Researcher: The target is a sugar O-acetyltransferase from Lactobacillales: MLEIKTEGTVYIDIPFQFDFGTNLHFSGNFYANTDCLFLDTGDINFGKNVKLGPRVQIYTVNHPVDPTERLEKGLAIASPVMIGDNVWIGGGSIINPGVVIGANTVIGSGSVVTRSLPSNVLAAGVPAKVIREI

The starting binder is this nanobody, numbered sequentially along its chain: QVQLVESGGRLVQTGGSLRLSCAASGDTDSIYKMGWFRQAPGKEREFVAAIKRTDTIYYYADSVAGRFTISRDNAKNTVALQMNSLKPEDTAIYYCAALLNLRRRGPRLYWGQGTQVTVSS

The predicted pose of the binder on its target:
Amino acid sequence: MLEIKTEGTVYIDIPFQFDFGTNLHFSGNFYANTDCLFLDTGDINFGKNVKLGPRVQIYTVNHPVDPTERLEKGLAIASPVMIGDNVWIGGGSIINPGVVIGANTVIGSGSVVTRSLPSNVLAAGVPAKVIREI
Amino acid sequence: QVQLVESGGRLVQTGGSLRLSCAASGDTDSIYKMGWFRQAPGKEREFVAAIKRTDTIYYYADSVAGRFTISRDNAKNTVALQMNSLKPEDTAIYYCAALLNLRRRGPRLYWGQGTQVTVSS
Repeated sequence: MLEIKTEGTVYIDIPFQFDFGTNLHFSGNFYANTDCLFLDTGDINFGKNVKLGPRVQIYTVNHPVDPTERLEKGLAIASPVMIGDNVWIGGGSIINPGVVIGANTVIGSGSVVTRSLPSNVLAAGVPAKVIREI
Repeated sequence: QVQLVESGGRLVQTGGSLRLSCAASGDTDSIYKMGWFRQAPGKEREFVAAIKRTDTIYYYADSVAGRFTISRDNAKNTVALQMNSLKPEDTAIYYCAALLNLRRRGPRLYWGQGTQVTVSS
């Protein structure tokens, strides 16, 4: 069951997938196209007027990079994702755990965002890089 | 159709330890994930830790990783949260949660009543 707290509309085209469904936070006027995945083990916070293309994936869980640590502990870390107001994420993009995307930023389709991005930029690529200011 | 009962919340000093427990009863065969959330005054409920019924993977919020340990007793559908090196920021009502896969209704999340943990300076 998806628990929504919002002051505006939230539209998510089906199908879509989530983990708990209680850790998606919407500030209003949200749209996501079909086949999105919201792994909300950690919190995913969306600002106002966010638009997602189809097949956008947001991850909030990492495992240790060190192989000895990963083998010994069975450990997964949930780090929240923050998406600013008026952000547009192109279809097929992946947002990694702990990423903060600043307001008004546009992510080109098929990007993998591995680090936080400032407001007011166009970013794209694998890994995503700032292309220009907007 | 699942009842969750938390226990173990109390007042402790900064740096202390505390163990919370949550027992599930009712239609427990449908549970596929159990975990802990917390809510501090004036804040939204946030994720703390979870374990899937069949997984050997233990999930933690980054704010508690290394300090808290979740464990389970599969025979009794009980999860526990061992909390070490407690900080005032850990003060909250801690809720047990269970995620069930119900055949005709899809996934449902059930909550316990909560248990208060207070960490004093």

Modeller: All structures and binding effects here are computed estimates, with no experimental test behind them.

Researcher: Does Ile57→Ser, in the binder's CDR2, sacrifice binding strength?

Modeller: Yes, predicted strength drops. Ile57 rests against the target's His63, a contact that a small polar serine may be unable to replace. The candidate has no reliable pose to confirm that, and the parent stays.

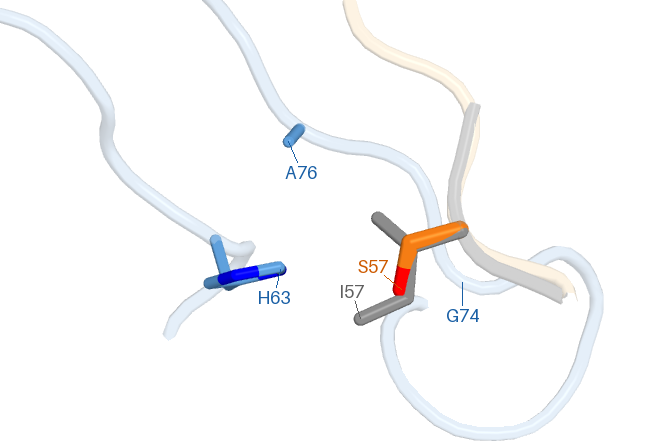
Ile57→Ser, with the old side chain gray, the new one orange, and target His63, Gly74 and Ala76 blue. Each close-up shows one of several predicted models, with close polar atoms joined by dashes; the description keeps to bonds found in a majority of the models.

Researcher: Is Tyr59→Leu, also in CDR2, harmful or helpful?

Modeller: Harmful, by the prediction, so it is dropped. The tyrosine lies across target Thr41, Val61 and Ala76. Leucine may cover that patch less well than a broad ring, though its placement is uncertain.

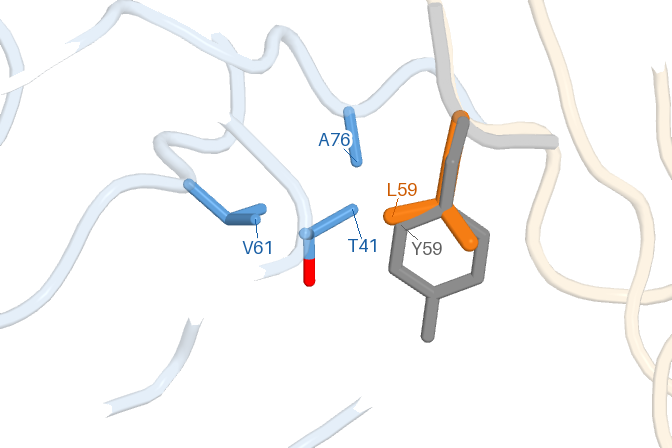
Tyr59→Leu beside target Thr41, Val61 and Ala76.

Researcher: Is the interaction likely to be reinforced by Pro107→Lys in CDR3?

Modeller: Yes, greatly reinforced in the model. Lysine keeps the backbone hydrogen bond with target Met1 and adds a bond to the backbone of target Phe18. Unlike proline, it is flexible and can donate hydrogen bonds, which plausibly explains the gain. This candidate becomes the parent.

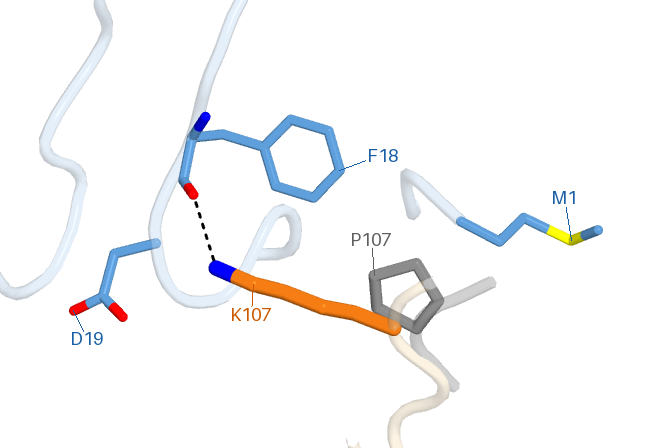
Pro107→Lys with target Met1, Phe18 and Asp19.

Researcher: True or false: Ile57→Ser would cost this new parent some binding.

Modeller: True, and the predicted loss is large. Serine gives up target His63 and only grazes Gly74. Binder Tyr58 and Asp62 pick up contacts with target Lys73 and Ile77, but Asp62 loses its hydrogen bond and packing with target Ser79. The disturbance seems to spread along the segment, and Ile57 stays.

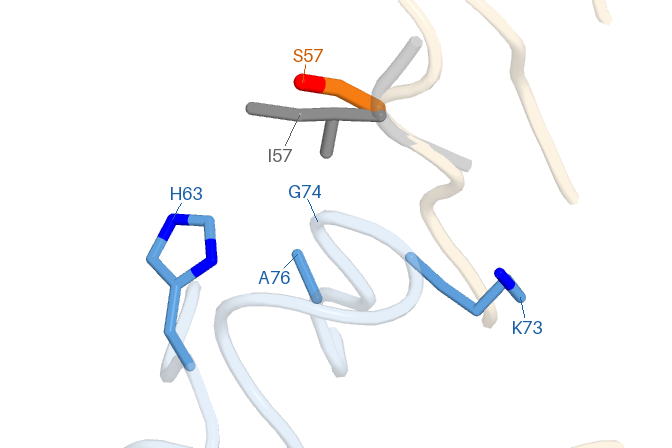
Ile57→Ser among target His63, Lys73, Gly74 and Ala76.

Researcher: What happens to affinity when Leu109→Ser is introduced into CDR3?

Modeller: Predicted affinity falls sharply, so the parent stands. Leucine sits against target Thr22, whereas serine merely brushes Glu3, Phe20 and Thr22. Binder Ala50 now meets Phe20, while binder Asp62 loses packing with target Ser79. Removing leucine's nonpolar bulk with no hydrogen bond in return probably accounts for the cost.

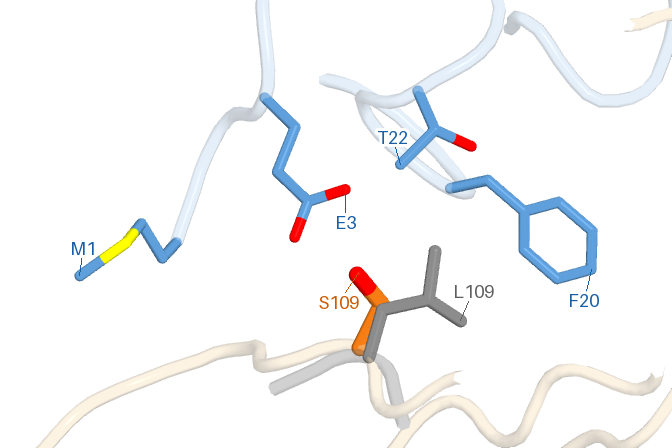
Leu109→Ser near target Met1, Glu3, Phe20 and Thr22.

Researcher: Does Leu102→Lys + Lys107→Phe, both in CDR3, sacrifice strength?

Modeller: Yes, a great deal in the prediction, and neither is kept. Leu102 has no stable target contact, while Lys107 bonds to the backbone of target Met1 and Phe18. Phenylalanine's side chain cannot donate a hydrogen bond, but with paired changes and no dependable pose, the cause stays open.

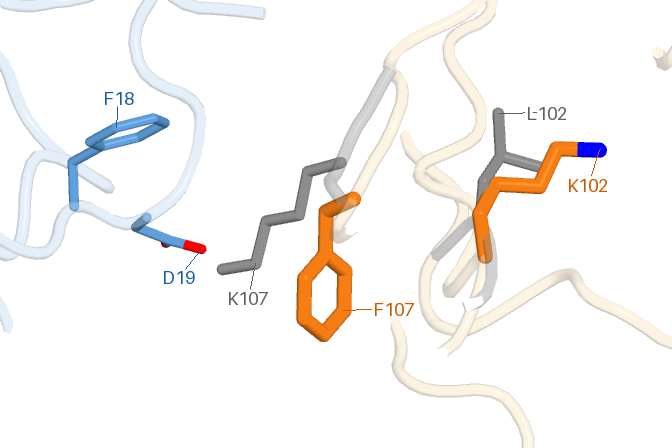
Leu102→Lys + Lys107→Phe with target Phe18 and Asp19.

Researcher: Is Leu99→Tyr in CDR3 harmful or helpful?

Modeller: Apparently harmful, as modelled. Leucine only skims target Asp19 and Phe20, while tyrosine presses against Phe20 and hydrogen-bonds to its backbone. Those added contacts don't explain the decline. The parent is unchanged.

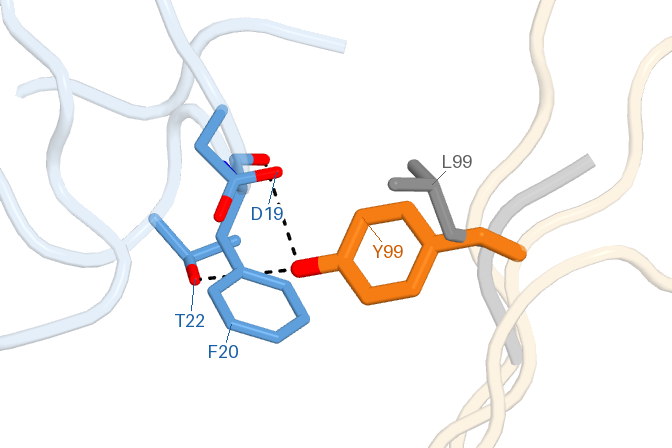
Leu99→Tyr beside target Asp19, Phe20 and Thr22.

Researcher: Is Leu102→Lys alone likely to reinforce the interaction?

Modeller: No, predicted binding is left about as it is, and the change isn't adopted. Neither side chain holds a contact with the target. That points to Lys107→Phe as the likelier source of the earlier pair's loss.

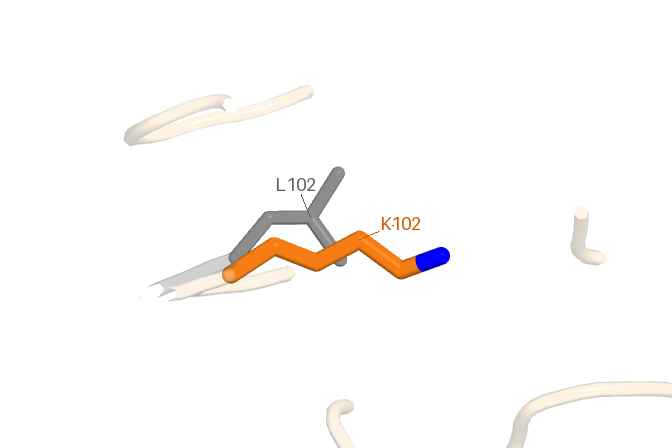
Leu102→Lys, with no target residue near enough to draw.

Researcher: True or false: Leu99→Tyr + Leu109→Ser would cost some binding.

Modeller: False; it gains predicted binding and becomes the parent. Tyr99 now lies against target Phe20 and Thr22 and hydrogen-bonds to Thr22, while Ser109 bonds to target Glu3. Binder Phe47 adds a backbone hydrogen bond to target Asp43, and binder Ala50 meets Phe20. Each change hurts alone, so they appear to cooperate: shrinking residue 109 may free room at Thr22 for the tyrosine to fill.

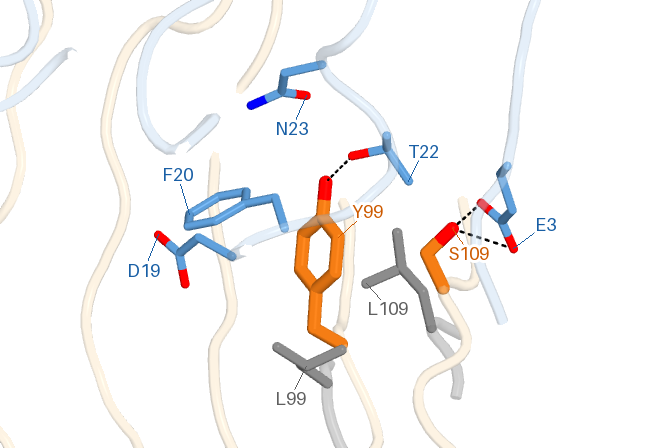
Leu99→Tyr + Leu109→Ser with target Glu3, Asp19, Phe20, Thr22 and Asn23.

Researcher: What happens to affinity with Ala50→Met in CDR2?

Modeller: Computed affinity falls, so alanine stays. Both residues touch target Phe20, and the contacts offer no clear explanation. The longer methionine may crowd a spot where a methyl group suffices.

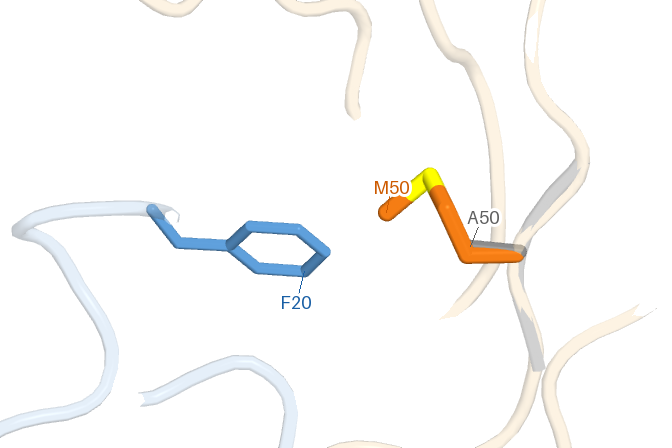
Ala50→Met next to target Phe20.

Researcher: Does Ile57→Ser sacrifice strength in the current parent?

Modeller: Yes, modelled strength is lost, and isoleucine stays. Here it only grazes target Gly74 and Ala76, and serine is similarly loose against His63 and Gly74. However, the binder's framework Phe37 loses contact with target Phe20, so the cost may be indirect.

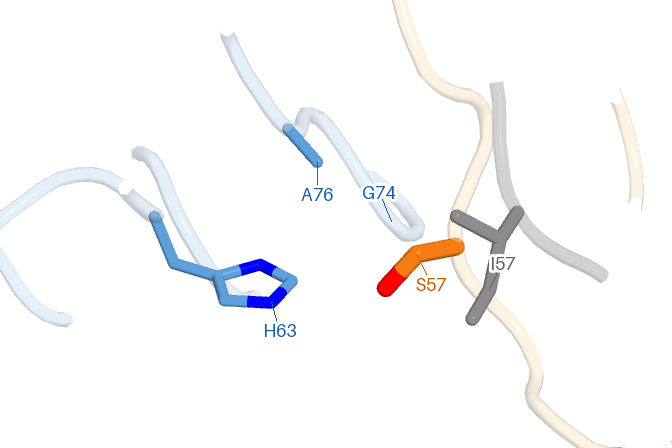
Ile57→Ser near target His63, Gly74 and Ala76.

Researcher: Is Tyr59→Asn harmful or helpful?

Modeller: Very harmful, the prediction says, so it is discarded. The parent's ring covers target Thr41 and Ala76, and the candidate cannot be placed with confidence. Since both nonpolar leucine and polar asparagine fall short, tyrosine's size and shape probably matter.

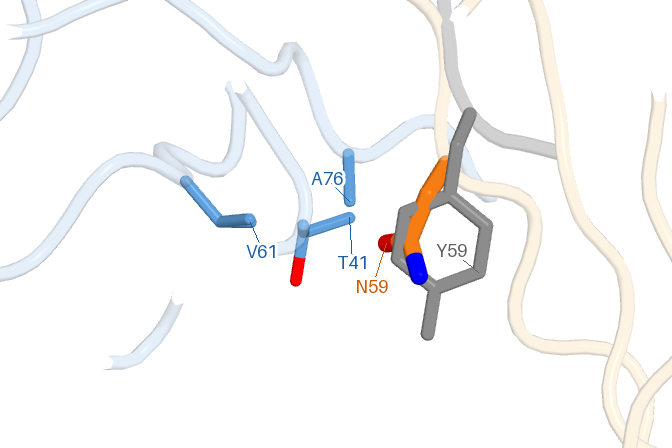
Tyr59→Asn with target Thr41, Val61 and Ala76.

Researcher: Is the interaction likely to be reinforced by Lys33→Val + Ser109→Asn?

Modeller: No, it is predicted to be badly undermined, and the parent stands. Lys33, in CDR1, forms a salt bridge with target Asp19 and leans on Phe20, while Ser109 bonds to target Glu3. Valine cannot supply that bridge, but the pose is unresolved and the blame cannot be divided.

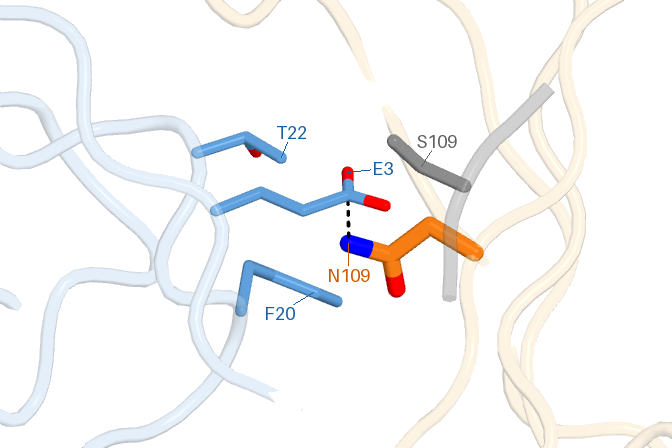
Ser109→Asn beside target Glu3, Phe20 and Thr22.

Researcher: True or false: Lys33→Arg + Tyr58→Arg would cost some binding.

Modeller: False; expected binding is roughly retained, though the parent isn't replaced. Arg33 keeps the salt bridge to target Asp19 and the Phe20 contact, adding a bond to Asp19's backbone. In CDR2, Arg58 preserves the backbone pairing with target Gly74 and Ala76, and binder Ile57 settles against Gly74. Conserving both the charge and the pairing may be why the candidate is tolerated.

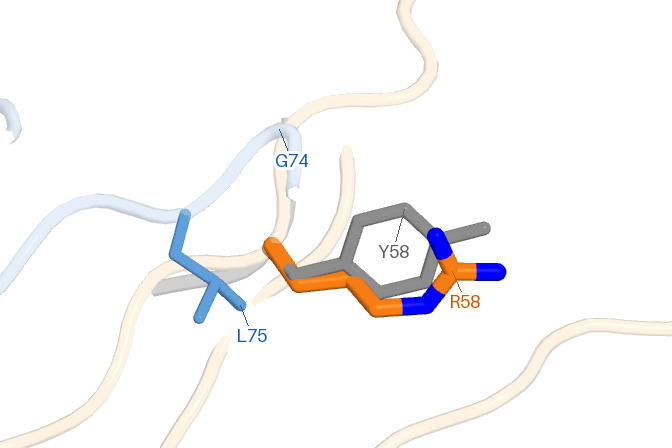
Tyr58→Arg with target Gly74 and Leu75.

Researcher: What happens to affinity when Tyr58→Glu + Tyr99→Ile is introduced?

Modeller: It falls steeply in the model, so neither is kept. Glu58 maintains the backbone pairing and touches target Leu75, and binder Ile57 meets target Gly74. Ile99 still reaches target Phe20 but loses the packing and hydrogen bond at Thr22. That loss could matter, as could the new negative charge.

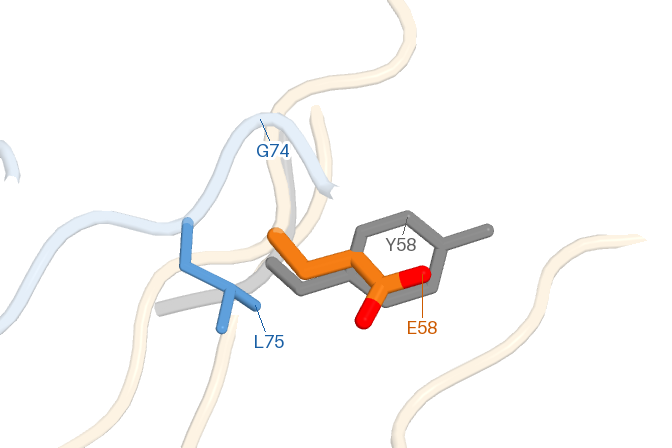
Tyr58→Glu beside target Gly74 and Leu75.

Researcher: Does Tyr59→His + Tyr99→Ile sacrifice strength?

Modeller: Yes, predicted strength drops heavily, and both tyrosines stay. In the parent, Tyr59 covers target Thr41 and Ala76, and Tyr99 engages target Phe20 and Thr22. Smaller side chains may weaken both patches, but no trustworthy pose shows how.

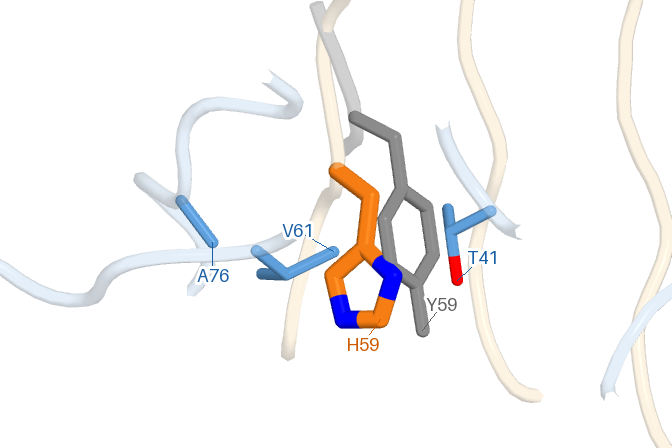
Tyr59→His near target Thr41, Val61 and Ala76.

Researcher: Is Lys33→Asn + Tyr99→His harmful or helpful?

Modeller: Harmful, as computed, so the parent stays. Both new residues touch target Phe20, but the Asp19 salt bridge and Tyr99's hold on Thr22 disappear. Binder Ala50 also leaves Phe20, and Ser109 loses its bond to target Glu3. The missing polar contacts are a plausible cause, though neither change is isolated.

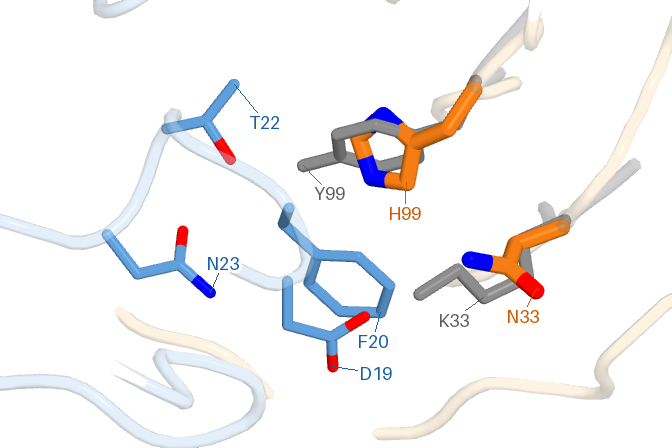
Lys33→Asn + Tyr99→His with target Asp19, Phe20, Thr22 and Asn23.

Researcher: Is Asn101→Arg + Leu102→Lys, in CDR3, likely to reinforce the interaction?

Modeller: Yes, the prediction has it reinforced, and both are kept. Neither position has a lasting target contact before or after, and binder Lys107 loses its backbone bond with target Met1, so contacts don't explain the gain. Added positive charge or a reshaped loop might. Leu102→Lys is neutral on an earlier parent, but Arg101 never appears alone, so the credit goes to the pair.

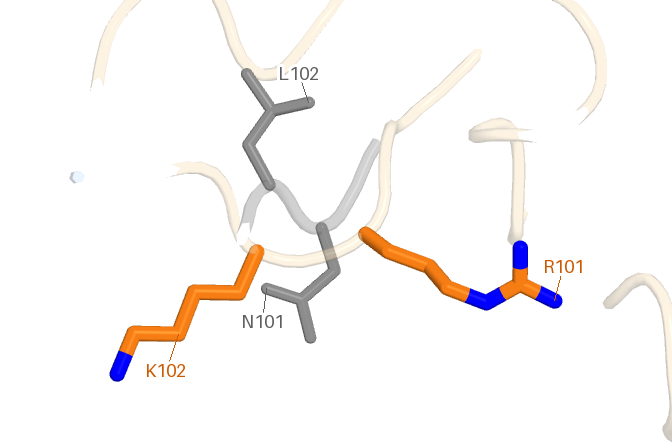
Asn101→Arg + Leu102→Lys, with no target residue close enough to show.

Researcher: Which design comes out best overall?

Modeller: That candidate, carrying Leu99→Tyr + Asn101→Arg + Leu102→Lys + Pro107→Lys + Leu109→Ser. It is predicted to bind far better than the start, with moderate confidence in its interface. Its sequence is: QVQLVESGGRLVQTGGSLRLSCAASGDTDSIYKMGWFRQAPGKEREFVAAIKRTDTIYYYADSVAGRFTISRDNAKNTVALQMNSLKPEDTAIYYCAAYLRKRRRGKRSYWGQGTQVTVSS

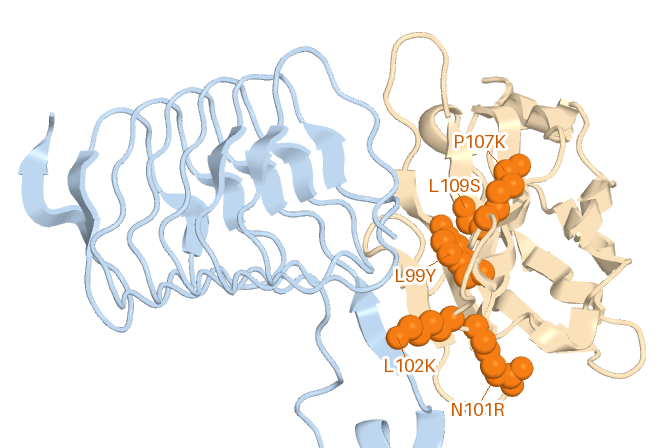
The whole final complex, with the target pale blue, the binder pale orange, and side chains that differ from the start as orange spheres.

Researcher: What does this target want from a binder?

Modeller: The predictions favor enclosing target Phe20 with binder Lys33, Phe37, Phe47, Ala50 and Tyr99. They prefer a positive side chain at 33 for target Asp19, a small one at 50, and tyrosine at 99 together with serine at 109, bonding to target Thr22 and Glu3.

They also favor backbone pairing of binder 58, 60 and 62 with target Gly74, Ala76 and Ala78, supported by a nonpolar isoleucine at 57 and a tyrosine ring at 59. In CDR3 they prefer Arg101 with Lys102, and lysine at 107, although none holds a steady contact in the final model.

They argue against shrinking 57 or 59, putting methionine at 50, or making just one of the changes at 99 and 109. Removing the charge at 33 also looks unfavorable, though that evidence comes only from paired changes.